The starting design was a 66-residue minibinder with two helices, and it had no reliably predicted position on its target, a CheY-like chemotaxis protein from Leeuwenhoekiella.

Target sequence: MPETPTTLSVLAVDDNKLNLILLSQLLKLLGLSSDLAYSGAEAIEKAKFNDYQVIFMDIHMPEIDGFMATQEIRKYNQDVLIFALSADTTKPAIQKGLKSGMNAYLSKPITKDRLVAVLKEYLGDAIISLSA

Starting binder: NKKRRSSLSVEEIEFIFQAFHIAQQMIKAMRKNGKSKEYEEELQRFIDYLEELLEEFEEEEKKANQ

Co-folded model of the target and the binder:
Amino acid sequence: MPETPTTLSVLAVDDNKLNLILLSQLLKLLGLSSDLAYSGAEAIEKAKFNDYQVIFMDIHMPEIDGFMATQEIRKYNQDVLIFALSADTTKPAIQKGLKSGMNAYLSKPITKDRLVAVLKEYLGDAIISLSA
Amino acid sequence: NKKRRSSLSVEEIEFIFQAFHIAQQMIKAMRKNGKSKEYEEELQRFIDYLEELLEEFEEEEKKANQ
Repeated sequence: MPETPTTLSVLAVDDNKLNLILLSQLLKLLGLSSDLAYSGAEAIEKAKFNDYQVIFMDIHMPEIDGFMATQEIRKYNQDVLIFALSADTTKPAIQKGLKSGMNAYLSKPITKDRLVAVLKEYLGDAIISLSA
Repeated sequence: NKKRRSSLSVEEIEFIFQAFHIAQQMIKAMRKNGKSKEYEEELQRFIDYLEELLEEFEEEEKKANQ
């Protein structure tokens, strides 16, 4: 993969449509498009058949939550970056996210600055320079 | 003079995100404390309104891209 791709393969996962629309719009302002998944099961399926570089994973979803979805994806993909999104920022929740295989744990509501910060940290400055 | 826009600004998106988050947290707090159901219903109507606005915006974006 080139270090400065013209597109980044992103999956956004949340069972709440409003959260997905808002995250998708923030990503568009950074020059990124995303696929959407509305459940943990859909996220697992899409991640199995697509080579995403980044997954934004909501934690609290019915049936298959973000922790379980992450564990399933990690069975066959150790390289994809998985960033948790949650209103629960307690230490036990963060530790559980990291133990499930998430790379970072982000608070809701997400902001442009936090999106830029996490993407720069894991993918480098070139991916985010369009946001300036 | 202003019409529907094809995109929201960062500030607008973040404002809606924060408003939605705050409303949901207020509803959770009201349920936990047994506070007024009238305020809970008003907050839920506000959340529903935000969802309708963004669905309409997303639908217009979809049409513009076809």

All structures and binding effects here were computed, not measured. Each candidate was made from, and compared with, the best design so far, called the incumbent. Mutations always refer to the binder.

## Candidate 1

Val10→Ala/Phe17→Val/Phe20→Tyr/Leu50→Phe altered hydrophobic residues in both helices, none with known partners. When these mutations entered the incumbent, predicted binding declined. No dependable pose emerged to explain why.

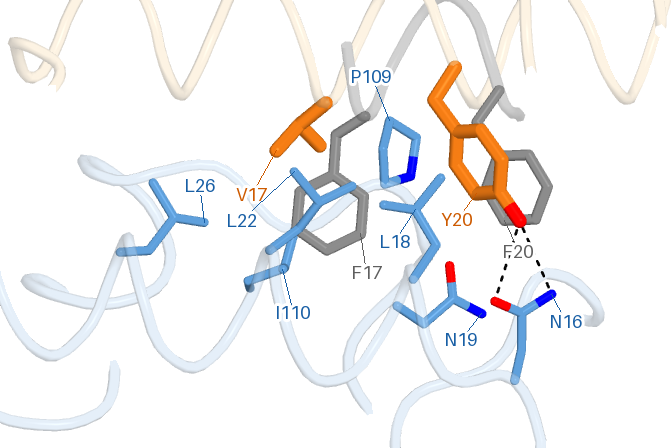
Phe17→Val and Phe20→Tyr near target Leu18, Asn19 and Leu22, with old side chains gray, new ones orange and target residues blue. The close-ups each come from a single predicted structure, whose polar contacts are dashed; the text counts only contacts that most of the models share.

## Candidate 2

Glu14→Asp/His21→Phe/Phe57→Ile/Glu61→Arg changed two positions in each helix. Weaker binding was computed, and the binder's placement remained uncertain.

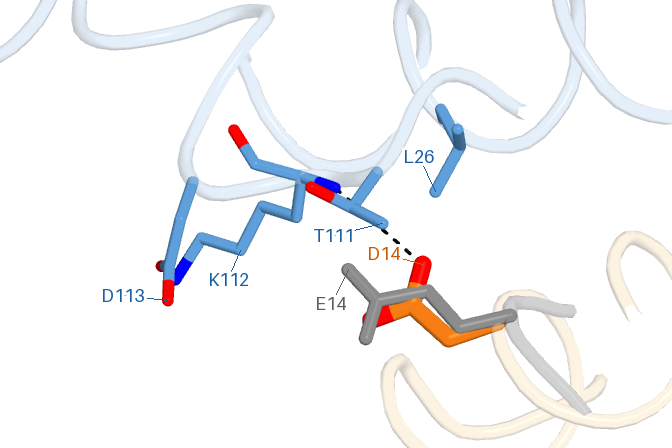
Glu14→Asp near target Thr111 and Lys112.

## Candidate 3

Ser9→Asn/Leu50→Val enlarged a loop residue and shortened a side chain in helix 2. The pair pushed predicted binding downward, again without interpretable contacts.

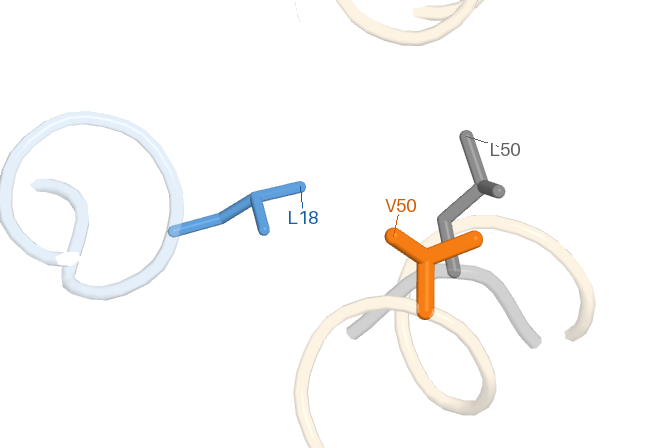
Leu50→Val near target Leu18.

## Candidate 4

Leu8→Tyr/Ser9→Tyr/Glu51→Ile/Glu55→Tyr added aromatic rings and removed two negative charges from helix 2. Afterwards the binder, still unsettled, was expected to hold on more loosely than the incumbent.

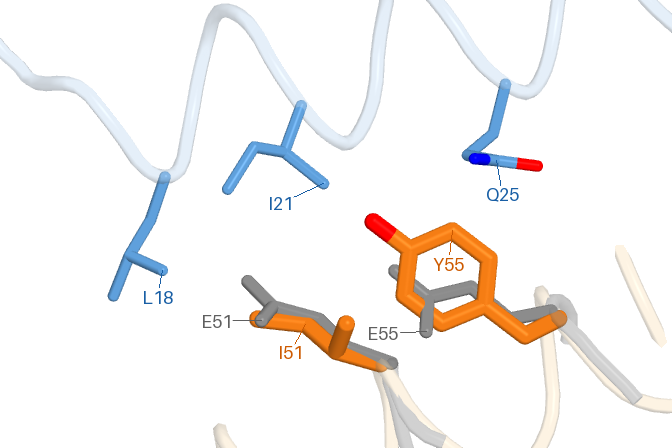
Glu51→Ile and Glu55→Tyr near target Leu18, Ile21 and Gln25, with the old binder superimposed on the new pose.

## Candidate 5

Ser9→Thr/Glu14→Asp/Glu55→Phe combined two conservative mutations with an aromatic replacement. With these in place, modelled binding was looser and the pose unresolved, so the starting design remained the incumbent.

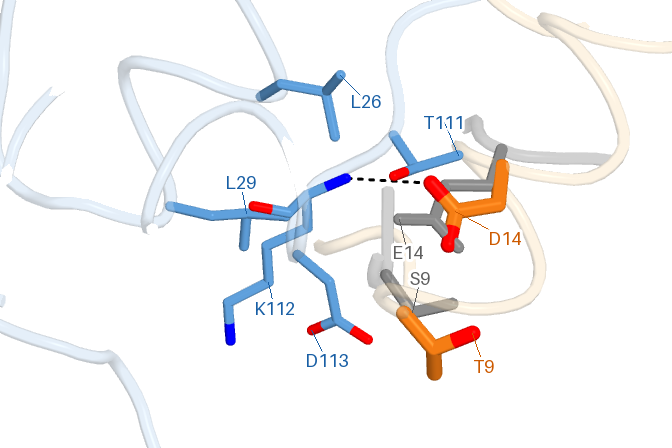
Glu14→Asp and Ser9→Thr near target Leu29, Thr111 and Lys112.

## Candidate 6

Phe17→Met/Gln18→Arg/Phe20→Asn/His21→Phe reworked the middle of helix 1, which had no established contacts. Predicted binding improved, and this candidate became the incumbent.

A defined interface appeared. Met17 nestled among target Leu22, Leu23, Leu26 and Ile110. Asn20 lay against target Leu18 and hydrogen-bonded to target Asn19. Phe21 covered the target's loop residues Ala87, Lys108 and Pro109, and Arg18 grazed that proline. Flexible methionine plausibly suited the hydrophobic patch while asparagine supplied direction, but no mutation was tested alone. Phe21 had not been enough in candidate 2.

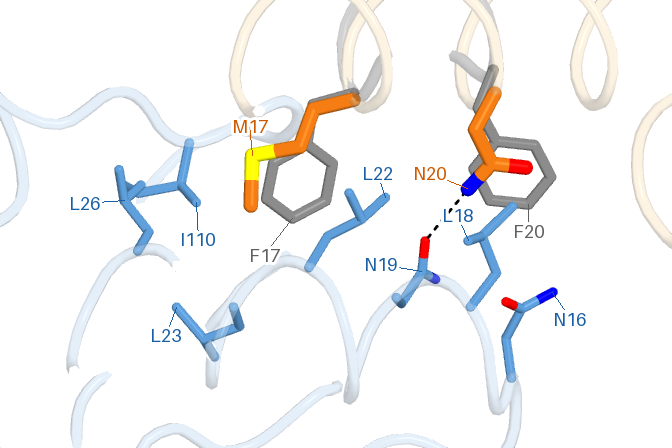
Phe17→Met and Phe20→Asn near target Asn19, Leu22, Leu23, Leu26 and Ile110.

## Candidate 7

Glu58→Arg reversed the charge of a helix 2 residue resting on target Ile21. When it was introduced, predicted binding held about steady, and the incumbent stayed.

Arg58 leaned on target Gln25, while Glu55 lost its salt bridge to target Lys17 and Glu61 its hydrogen bond to target Gln25. Gains and losses may have cancelled.

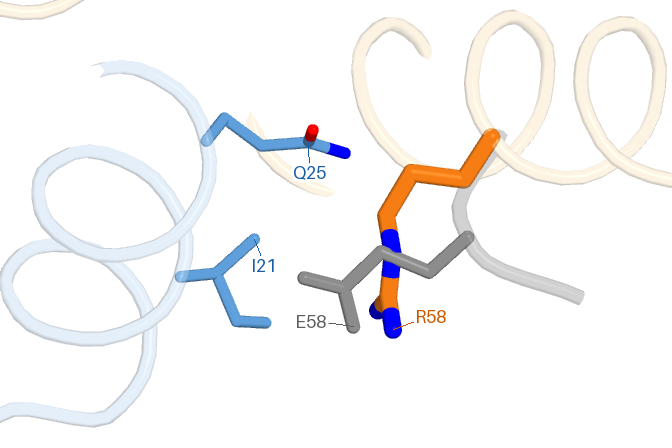
Glu58→Arg near target Ile21 and Gln25.

## Candidate 8

Glu51→Leu replaced a helix 2 acid lying against target Lys17. Tighter binding was computed, and the mutation was kept.

Leu51 retained that contact and also reached target Leu18. Lysine has a long hydrocarbon stem, so this spot probably offered a more hydrophobic surface than its charge suggested. The similar Ile51 had not rescued candidate 4, but it came with other mutations and the original helix 1.

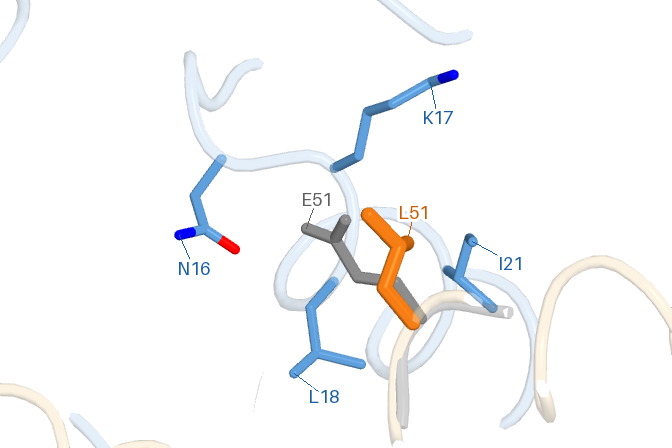
Glu51→Leu near target Lys17 and Leu18.

## Candidate 9

Ile22→Asp/Leu54→Ala changed an isoleucine with no lasting target contact and a leucine touching target Leu18, Ile21 and Leu22. The pair pushed predicted binding upward and was carried forward.

Ala54 touched only target Ile21. Binder Ile13 also left target Leu29, and Glu58 left target Ile21. These losses did not explain the gain, though alanine may have eased crowding, or aspartate may have suited an exposed position.

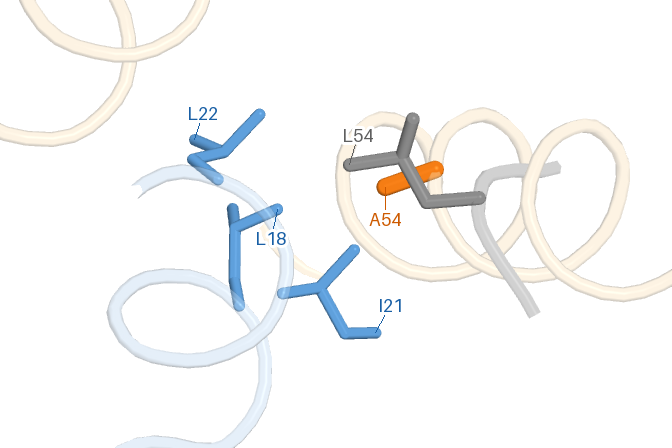
Leu54→Ala near target Leu18, Ile21 and Leu22.

## Candidate 10

Val10→Trp/Met17→Phe/Asn20→Thr altered the valine touching target Leu26, Leu29 and Lys112, the methionine in the hydrophobic patch, and the partner of target Asn19. Afterwards the binder was expected to hold on far more loosely, and the set was dropped.

Trp10 additionally reached target Leu30, Phe17 added target Pro109, and the Ile13 and Glu58 contacts lost in candidate 9 returned. Thr20, however, lacked the hydrogen bond. That loss, or strain from the larger rings, may have outweighed the extra packing.

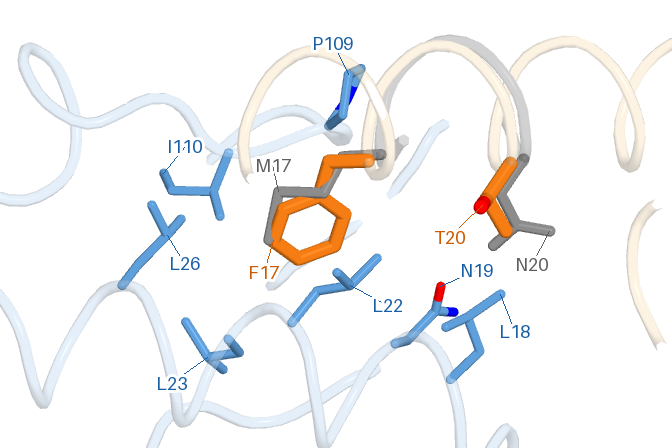
Met17→Phe and Asn20→Thr near target Asn19, Leu22, Leu26 and Pro109.

## Candidate 11

Val10→Phe/Ile13→Asp/Met17→Ile/Glu55→Trp revisited positions 10 and 17. It also replaced Ile13, which lay on target Leu22, Gln25 and Leu26, and the acid paired with target Lys17. In this variant, modelled binding was far weaker, and the incumbent stood.

No credible pose survived. Placing a charge against leucines and removing a salt bridge were both plausible causes.

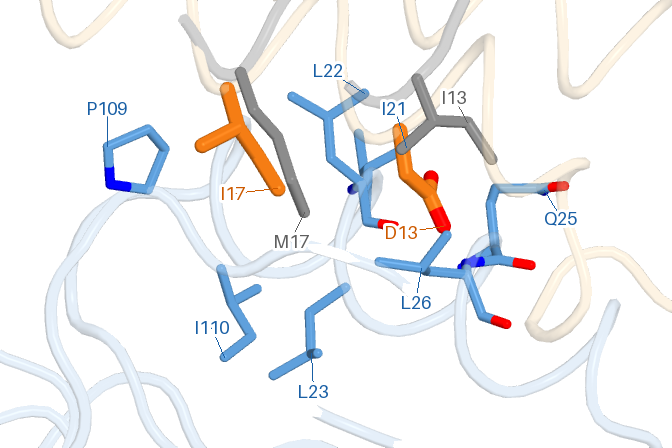
Met17→Ile and Ile13→Asp near target Leu22, Gln25 and Leu26, with the variant superimposed on the earlier pose.

## Candidate 12

Ser9→Thr/Leu53→Ile/Phe57→Tyr/Glu60→Ala involved a serine brushing target Leu29 and three helix 2 residues without persistent contacts. Predicted binding improved over the incumbent, and all four were retained.

Thr9 still brushed target Leu29, and Tyr57 just reached target Gln25. Elsewhere, the Ala54 backbone gained a hydrogen bond to that glutamine, and Glu58 formed a salt bridge with target Lys28. The benefit may have been indirect, through a reseating of helix 2.

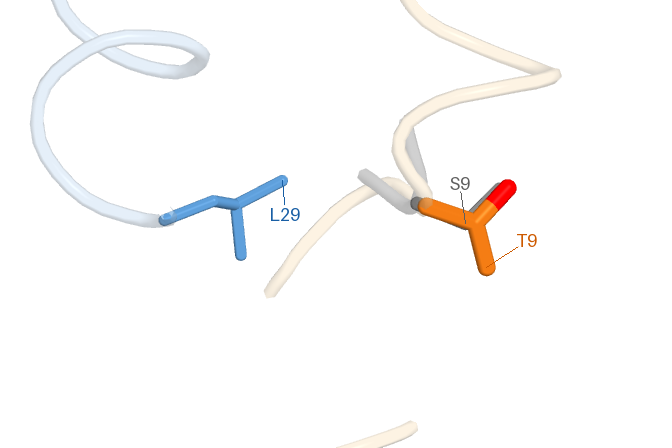
Ser9→Thr near target Leu29.

## Candidate 13

Leu8→Arg/Gln25→Glu/Leu50→Ala came next. Binder Leu8 had skimmed target Gln25 and Leu29, binder Gln25 had grazed target Ala87, and Leu50 had rested on target Leu18. The set pushed predicted binding sharply downward and was discarded.

Arg8 made no lasting contact, Glu25 still grazed target Ala87, and Ala50 hardly reached target Leu18. Lost hydrophobic packing probably contributed. Phenylalanine and valine at position 50 had also accompanied declines, though never alone.

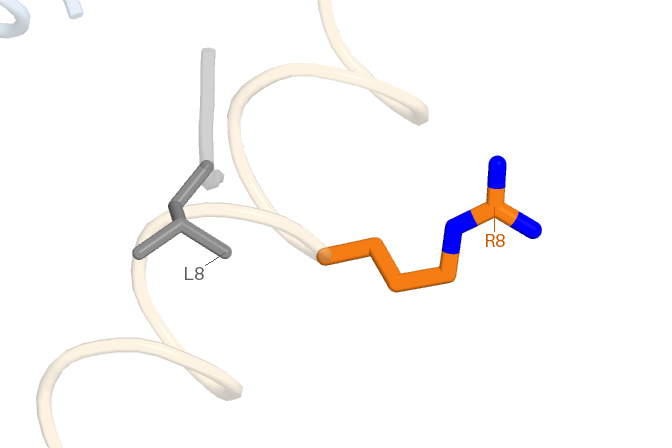
Leu8→Arg, with the old binder superimposed on the new pose and no target residue close enough to draw.

## Candidate 14

Ile13→Tyr/Gln24→Arg/Glu55→Asp changed the isoleucine on target Leu22, Gln25 and Leu26, a glutamine skimming target Asn16, and the salt-bridge partner of target Lys17. When these were introduced, predicted binding fell steeply, leaving the incumbent in place.

The binder no longer docked reliably. Tyrosine may have been too bulky, or aspartate too short to reach the lysine.

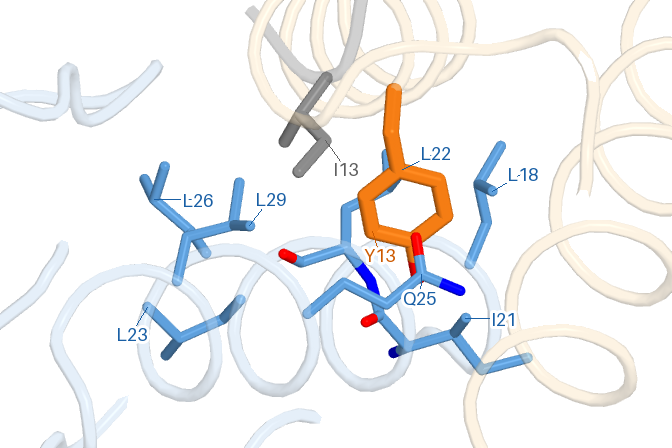
Ile13→Tyr near target Leu22, Gln25 and Leu26, with the variant superimposed on the earlier pose.

## Candidate 15

Ile16→Met/Met17→Arg/Asn20→His/Tyr57→Phe replaced residues touching, respectively, the target's Leu22, hydrophobic patch, Asn19 and, lightly, Gln25. Much weaker binding was computed, and none was kept.

Again there was no trustworthy pose. Burying arginine among leucines would probably be costly, although the other mutations could have contributed.

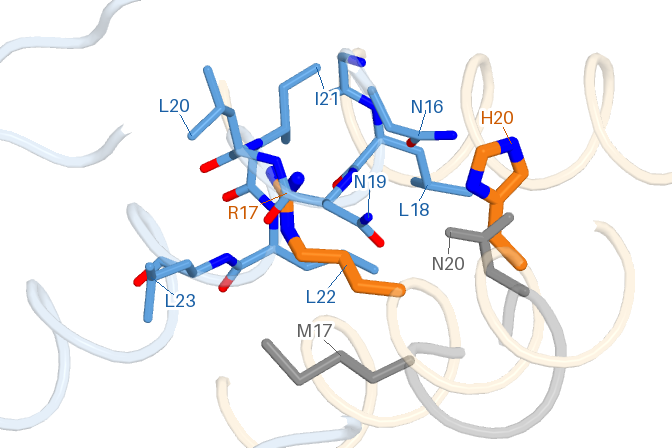
Met17→Arg and Asn20→His near target Asn19, Leu22 and Leu23, with the variant superimposed on the earlier pose.

## Candidate 16

Ser6→Thr/Ser7→Thr/Lys35→Gly changed loop residues with no stable target contact. With these in place, the binder was predicted to hold on more tightly, and it became the incumbent. The new residues did not engage the target either, so contacts left the gain unexplained.

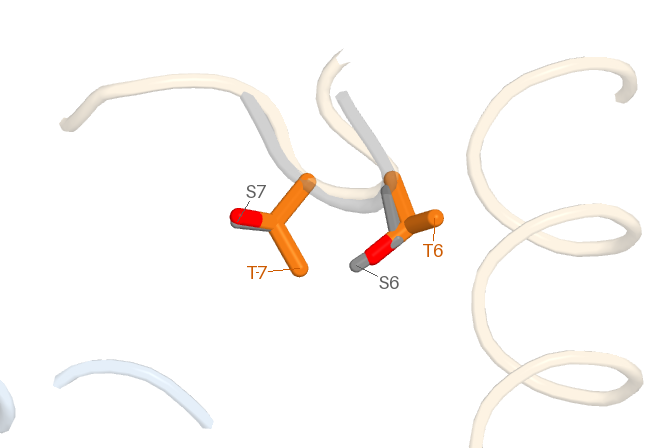
Ser6→Thr and Ser7→Thr, with no target residue close enough to draw.

## What the predictions favored

Candidate 16 was the best design overall, with a confidently modelled interface and far better predicted binding than the start. It carried the mutations of candidates 6, 8, 9, 12 and 16.

Final binder: NKKRRTTLTVEEIEFIMRANFDAQQMIKAMRKNGGSKEYEEELQRFIDYLLEIAEEYEEAEKKANQ

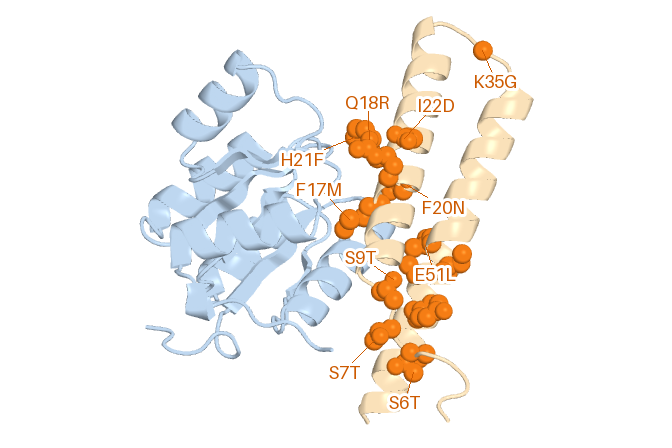
The final complex, with the target pale blue, the binder pale orange and side chains that differ from the start as orange spheres.

The predictions favored a hydrophobic stripe of moderately sized side chains on binder helix 1. Val10, Ile13, Ile16 and Met17 together covered target Leu22, Leu23, Leu26, Leu29 and Ile110. Polar residues flanked the stripe, with Asn20 hydrogen-bonding to target Asn19 and Glu14 to the backbone of target Lys112. Arg18 and aromatic Phe21 met the loop around target Pro109.

On helix 2, they favored leucine at 51 against target Lys17 and Leu18, the only gain traced to a single mutation. Small Ala54 sat by target Ile21 and Gln25, while acidic Glu55 and Glu61 paired with target Lys17 and Lys28.

The changes to avoid were inferred from combined mutations: aromatic bulk at binder positions 10, 13 or 17, charge at 13 or 17, replacement of Asn20 or Glu55, and trimming of Leu50. Fit appeared to matter more to predicted binding than sheer extent of contact.